Mutations in a minibinder against a Lactobacillus bacteriocin immunity protein

The starting design is a 64-residue minibinder that rests its first and third helices against a helical surface of its target, a bacteriocin immunity protein from Lactobacillus. All structures and binding effects described here are predictions, not measurements.

Starting design: SSPEERAARAFRMRAFALGAAGPTLEEAKAAQREFERRFGGMKSSVVRDTREYLRLLIRDPELQ

Target: MFFNKKENEAEEAFKKQLETVANDPAVKANAALSNLIEAAVKKVEKSESIRSIASNLDTQLRSNFAENELPKAVISLQLDLARYSAVGANGVVLK

Predicted complex (target, then binder):
Amino acid sequence: MFFNKKENEAEEAFKKQLETVANDPAVKANAALSNLIEAAVKKVEKSESIRSIASNLDTQLRSNFAENELPKAVISLQLDLARYSAVGANGVVLK
Amino acid sequence: SSPEERAARAFRMRAFALGAAGPTLEEAKAAQREFERRFGGMKSSVVRDTREYLRLLIRDPELQ
Repeated sequence: MFFNKKENEAEEAFKKQLETVANDPAVKANAALSNLIEAAVKKVEKSESIRSIASNLDTQLRSNFAENELPKAVISLQLDLARYSAVGANGVVLK
Repeated sequence: SSPEERAARAFRMRAFALGAAGPTLEEAKAAQREFERRFGGMKSSVVRDTREYLRLLIRDPELQ
């Protein structure tokens, strides 16, 4: 049996979510944006805190891009990042 | 913490649950109106963050 089963599920779900966003054609067309998303994927792979990863990525997106520069997939991701920043792994598995 | 701050934190959790459930645009706007009626005059990080969350929710392409 896995310890912290809910945390592992949240990490896997968040990684898959970020990978899906990274593979979005509009994201792939923007190297700065792709690099930020891929860096977040690597942090999940290292089991860094979901709360910390989400907070940092949200800050970087807001610092580097105007809202109208962001693809639809990233706008939807920002919504989820705000939730994950506030409640951590539990925010990922609310569904 | 004050009763008002506790109520704002509870509303934030309700807003997160609403967003995760996939609301209609009208449900999101109704939540935003209720939020501003109850908490719009408060200056706290919970209120600021909740306001931003509701703003993003209304703009979410998935609600279109």

The binder's third helix supplies most of the interface. Its Tyr53, Leu56, Leu57 and Asp60 gather around target Leu79, while its Glu52, Arg55 and Arg59 meet target Arg62 and Glu67. From the first helix, Met13 and Phe16 cover a patch formed by target Arg83, Ala86 and Val87. Every mutation is in the binder, and each mutant is made from and compared with the incumbent, the best design so far.

Phe16Ile replaces a ring that lies against target Arg83, Ala86 and Val87. The mutant is a much poorer predicted binder. Ile16 keeps only Arg83, and binder Met13 also loses target Val87. The shorter, branched side chain probably cannot span the patch.

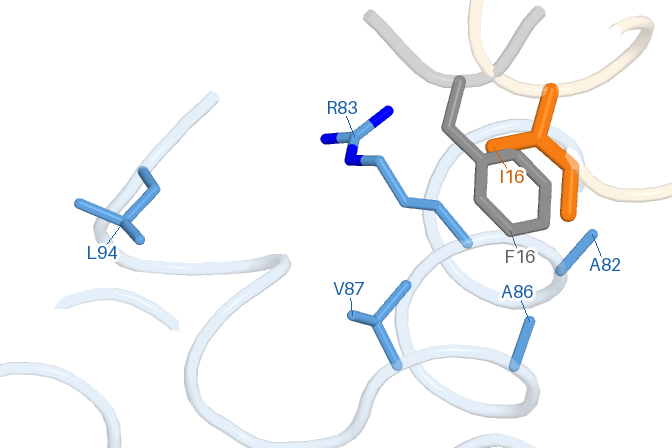
Phe16Ile, with the old side chain in gray, the new one in orange, and target residues including Arg83, Ala86 and Val87 in blue. The close-ups each come from a single predicted structure, whose polar contacts are dashed; the text goes by what most predictions agree on, which may be fewer bonds.

Leu57Lys puts a charge on a residue that rests on target Leu79. Computed binding goes down sharply. The mutant has no reliable placement on the target, so its contacts are unknown, but burying a lysine beside a hydrophobic residue is likely to be costly.

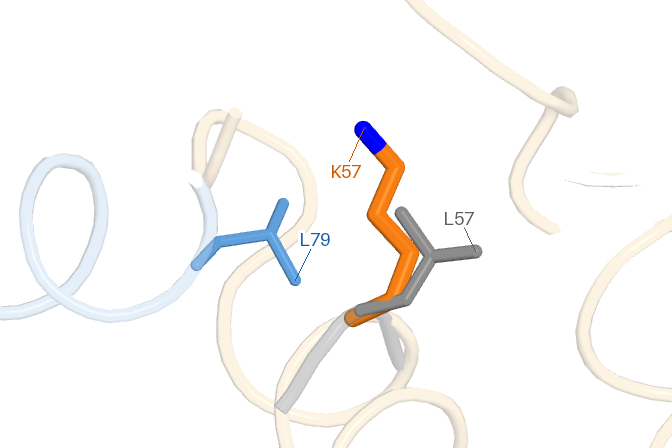
Leu57Lys overlaid on the earlier design's pose, beside target Leu79.

Tyr53Phe removes the hydroxyl from a residue that touches target Leu79 and hydrogen bonds to target Arg83. This is computed to be strongly unfavorable. No convincing bound arrangement emerges. Since the ring is retained, the hydroxyl appears to matter, perhaps through that hydrogen bond.

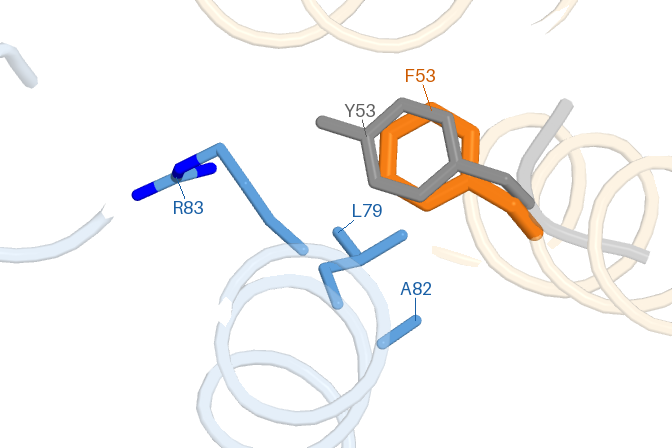
Tyr53Phe with target Leu79, Ala82 and Arg83.

Phe16Tyr adds a hydroxyl to the ring covering target Arg83, Ala86 and Val87. It is expected to reduce affinity. Tyr16 keeps those neighbors, but binder Leu56 and Arg59 lose their packing against target Gln78 and Glu67, respectively. Accommodating the hydroxyl may shift the binder.

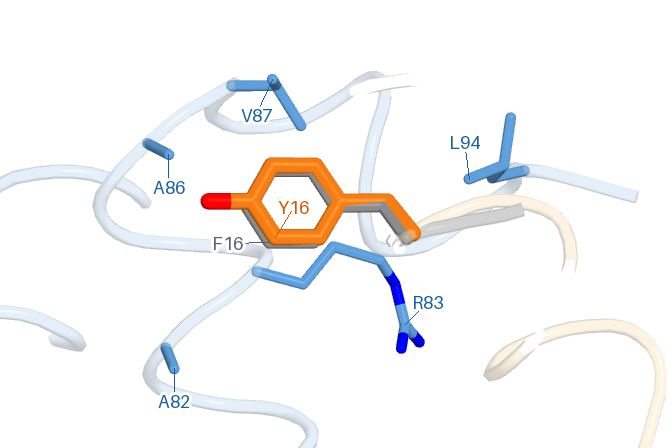
Phe16Tyr beside target Arg83, Ala86 and Val87.

Arg55Tyr changes a residue that forms a salt bridge with target Glu67 while sitting near the like charge of target Arg62. Computed binding falls steeply. Tyr55 only grazes Glu67, and binder Glu52 and Leu56 lose some packing. The bridge seems to be worth more than any relief from repulsion.

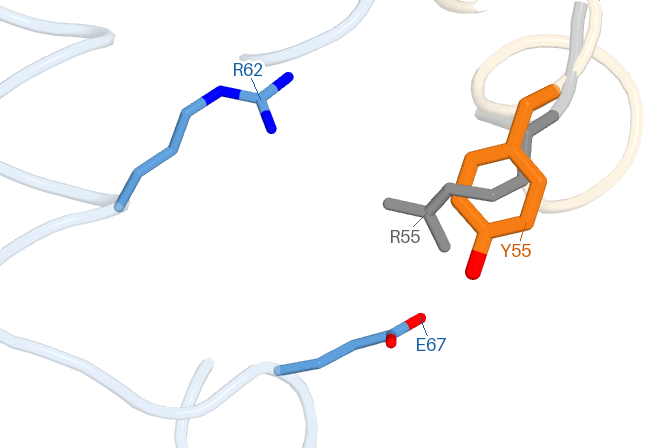
Arg55Tyr with target Arg62 and Glu67.

Leu56Phe brings an aromatic ring to a position nestled against target Gln78 and Leu79. The result is a far poorer predicted binder, with no dependable pose. A rigid ring may not fit the space that leucine fills.

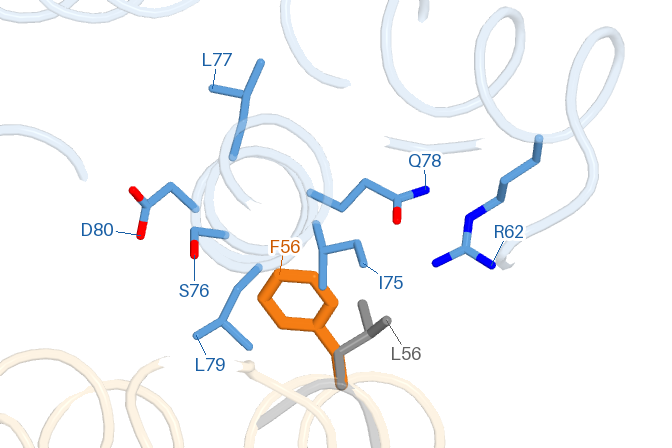
Leu56Phe overlaid on the earlier design's pose, near target Ile75, Gln78 and Leu79.

Glu52Ala trims a side chain that lies along target Arg62 and forms a salt bridge with it. The mutation is expected to reduce affinity greatly. Ala52 hardly reaches Arg62, and binder Arg55 loses its bridge to target Glu67. A long side chain here may steady this whole charged edge.

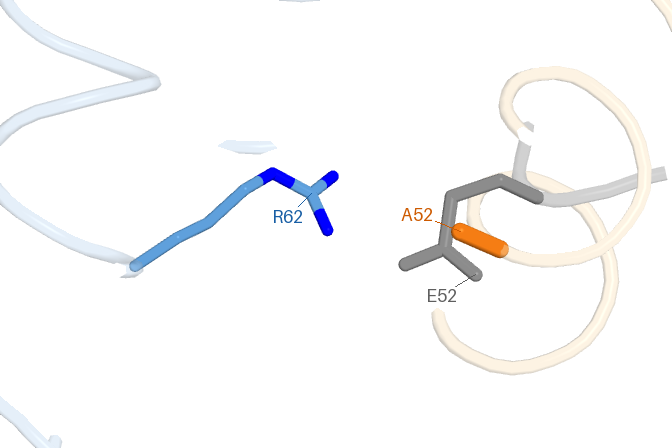
Glu52Ala next to target Arg62.

Glu52Arg reverses the charge of the same salt-bridge partner of target Arg62. The mutant is a much better predicted binder and becomes the incumbent. Arg52 still lies along Arg62, despite their like charges, and now forms a salt bridge with target Asp58. Binder Arg55 is also no longer close to Arg62. Arginine's length probably preserves the packing while delivering its charge to a new partner.

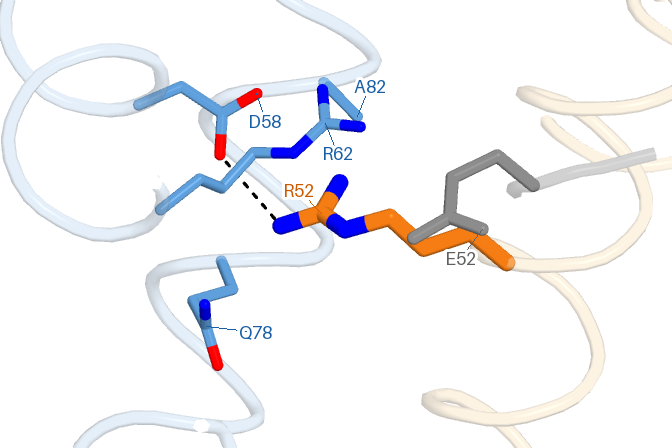
Glu52Arg with target Asp58, Arg62, Gln78 and Ala82.

Ala20Glu, made with Arg52 now in place, lengthens a first-helix residue that sits against target Arg83. Computed binding goes down. Glu20 contacts target Val93 instead and forms no salt bridge with Arg83, so it may give up a close fit without any electrostatic return.

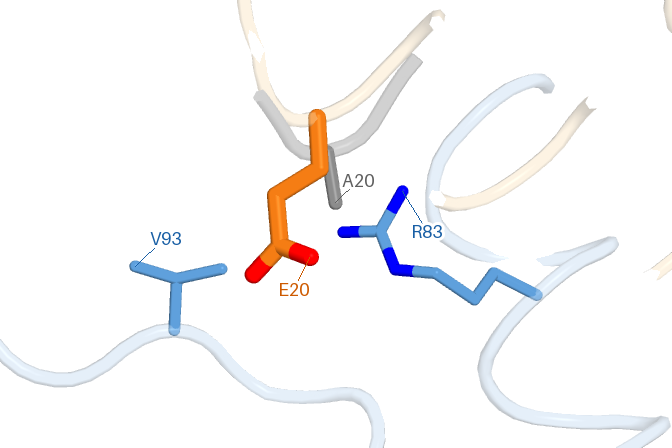
Ala20Glu with target Arg83 and Val93.

Leu56Trp enlarges a side chain that leans on target Leu79 in the incumbent. It is computed to be highly unfavorable, and the binder's position becomes uncertain. Together with the phenylalanine mutant, this suggests there is little room for an aromatic ring.

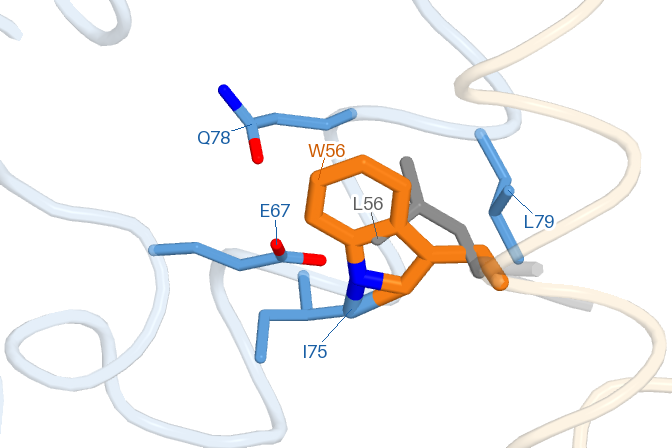
Leu56Trp among target Glu67, Ile75, Gln78 and Leu79.

Phe16Trp widens the ring that now contacts target Ala82, Arg83 and Ala86. A large loss of affinity is expected. No trustworthy complex is predicted, possibly because the indole is too bulky for a site that suits phenylalanine.

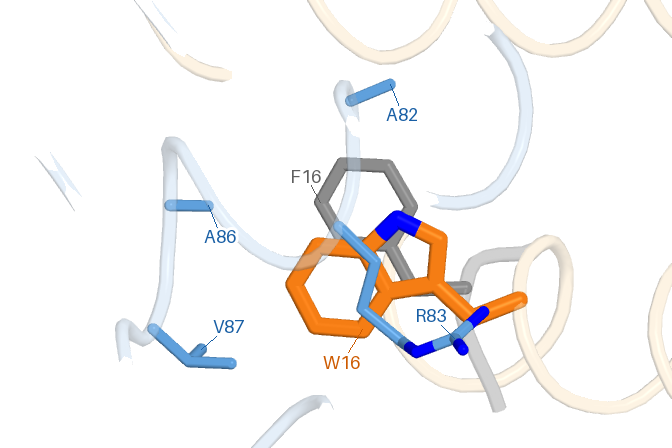
Phe16Trp with target Ala82, Arg83, Ala86 and Val87.

Ala20Asp places a short acidic side chain where alanine meets target Arg83. This mutant is a much poorer predicted binder. Asp20 makes only glancing contact with Arg83, and binder Arg59 and Pro61 come away from target Ile75. Aspartate is a weak helix former and probably a poor substitute for the methyl group's packing.

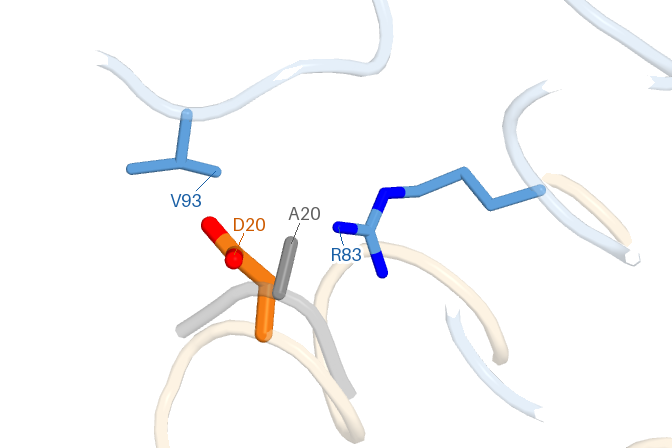
Ala20Asp beside target Arg83 and Val93.

Glu62Leu makes a hydrophobic residue of one that just brushes target Ser76. The change is computed to be unfavorable. Leu62 remains equally marginal, and binder Arg59 loses target Ile75. The leucine apparently finds nothing to bury itself against, though the local contacts do not explain the decline.

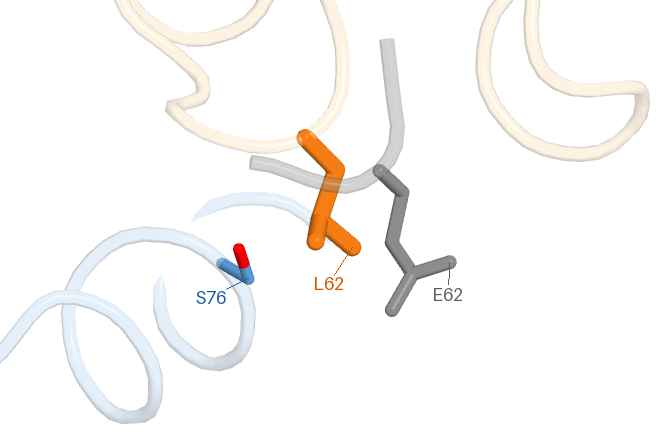
Glu62Leu near target Ser76.

Arg52Asn shortens and neutralizes the residue that bridges to target Asp58 and lies along target Arg62. Computed binding drops a long way. Asn52 loses the bridge and only skims target Arg62 and Glu67. As with alanine, the likely problem is a lack of both reach and charge.

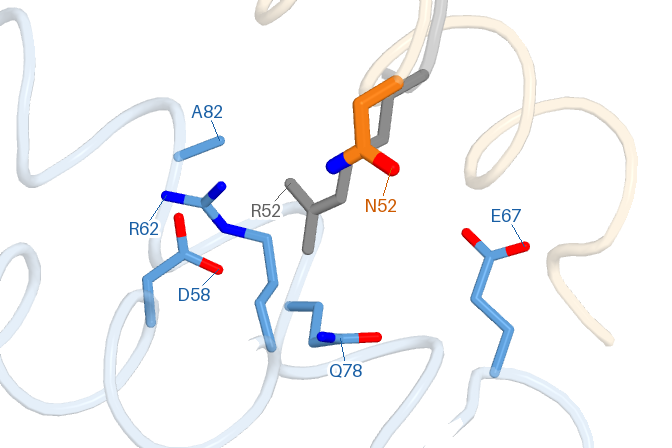
Arg52Asn with target Asp58, Arg62 and Glu67.

Asp49Glu extends an acidic residue that has only faint contact with target Arg62. It is expected to reduce affinity substantially. Glu49 has no consistent partner on the target, while binder Arg59 and Asp60 lose packing against target Ile75 and Ser76, respectively. Why so peripheral a change costs so much is unclear.

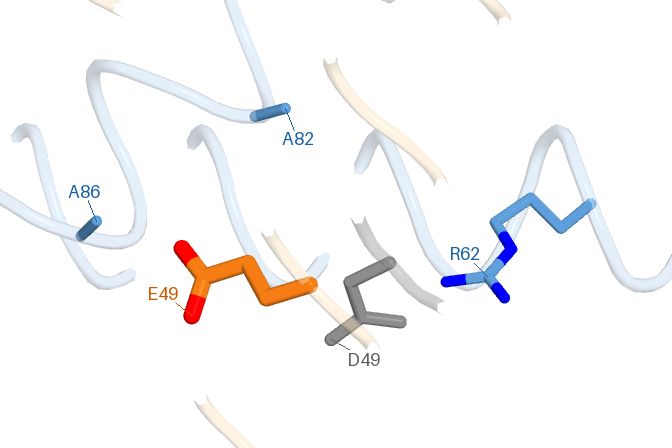
Asp49Glu with target Arg62, Ala82 and Ala86.

Tyr53Trp exchanges a ring that now rests on target Leu79 and Ala82 for a larger one. The mutant is a far poorer predicted binder and cannot be placed with confidence. Given the phenylalanine result, the site may depend on both the size and the hydroxyl of tyrosine.

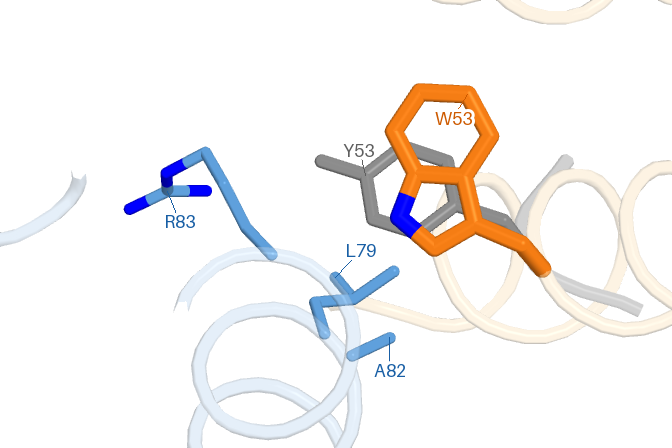
Tyr53Trp overlaid on the earlier design's pose, with target Leu79, Ala82 and Arg83.

Ala20Gly removes the methyl group that touches target Arg83. This is computed to be very unfavorable, leaving no well-defined binding mode. Glycine offers no side chain to pack and may also loosen the first helix.

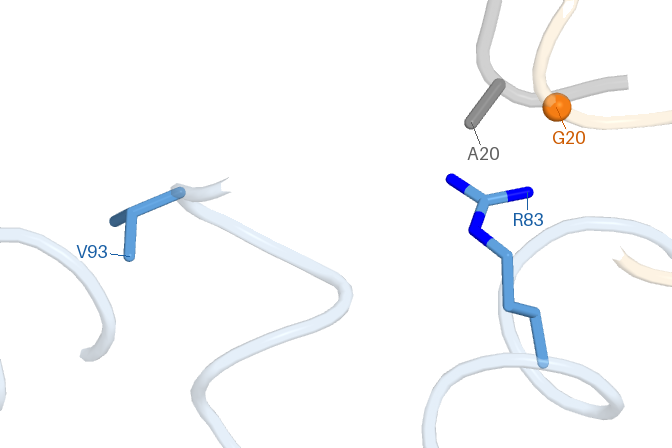
Ala20Gly near target Arg83 and Val93.

Asp60Glu adds a methylene to a residue that contacts target Ile75, Ser76 and Leu79 and hydrogen bonds to Ser76. It is expected to enhance affinity, and the mutant becomes the incumbent. Glu60 keeps those interactions and also reaches target Lys72. Binder Leu63 settles against Lys72 and Ile75 as binder Arg59 and Pro61 leave Ile75, and binder Leu56 gains target Glu67. The extra length seems to seat the end of the binder more favorably.

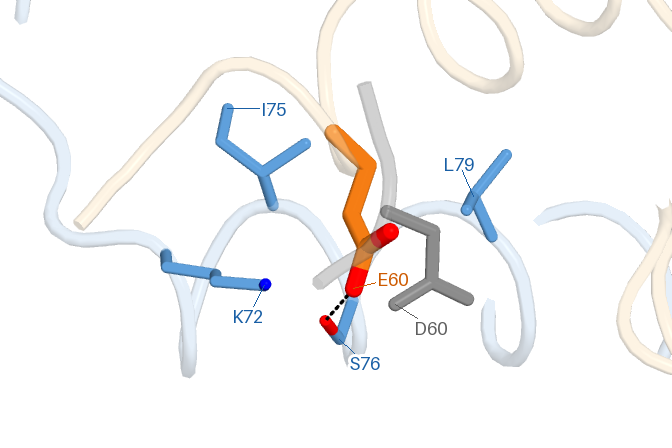
Asp60Glu with target Lys72, Ile75, Ser76 and Leu79.

Gln64Asn, made with Arg52 and Glu60 in place, shortens the C-terminal residue, which lightly touches target Lys72. Computed binding goes down markedly. Asn64 has no lasting target contact, binder Leu56 loses target Glu67, and binder Glu60 loses target Ile75. The effect may be indirect, and the contacts do not account for its size.

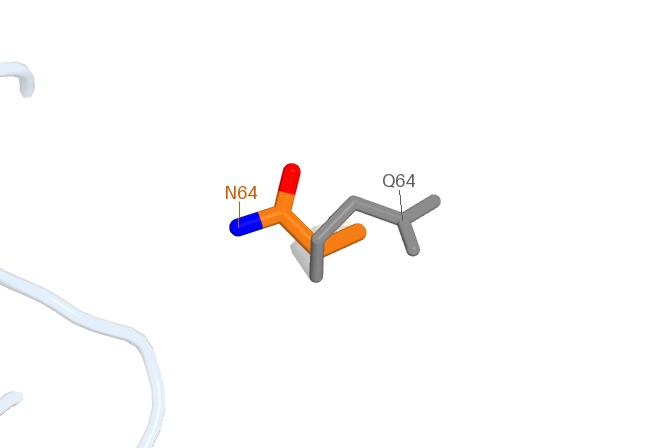
Gln64Asn, with no target residue close enough to be drawn.

The best design overall is Glu52Arg/Asp60Glu. It is a much better predicted binder than the starting design, and its interface is modelled with confidence.

Final design: SSPEERAARAFRMRAFALGAAGPTLEEAKAAQREFERRFGGMKSSVVRDTRRYLRLLIREPELQ

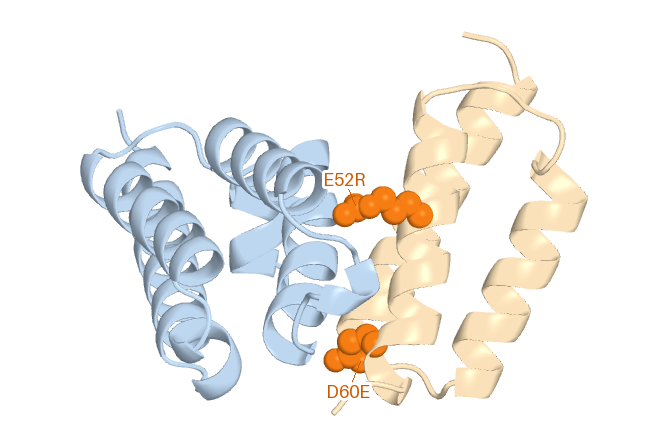
The final complex, with the target in pale blue, the binder in pale orange and the Glu52Arg/Asp60Glu side chains as orange spheres.

The predictions favor a binder that surrounds target Leu79 with Tyr53, Leu56 and Leu57, and covers the target surface from Ala82 to Val87 with Met13 and Phe16. These sites appear to need a close fit: tyrosine at binder position 53, leucine at 56 and 57, an unadorned phenyl ring at 16, and a small alanine nearby at 20. Larger rings at 16, 53 or 56, lysine at 57, and acids or glycine at 20 are all disfavored.

Around that core, the predictions favor long, charged side chains that both pack and reach a polar partner. Binder Arg52 pairs with target Asp58, binder Arg55 with target Glu67, and binder Glu60 with target Ser76, while binder Leu63 covers target Lys72 and Ile75. They argue against shortening residue 52, giving up the salt bridge at 55, or assuming that peripheral binder positions such as 49, 62 and 64 are free to change.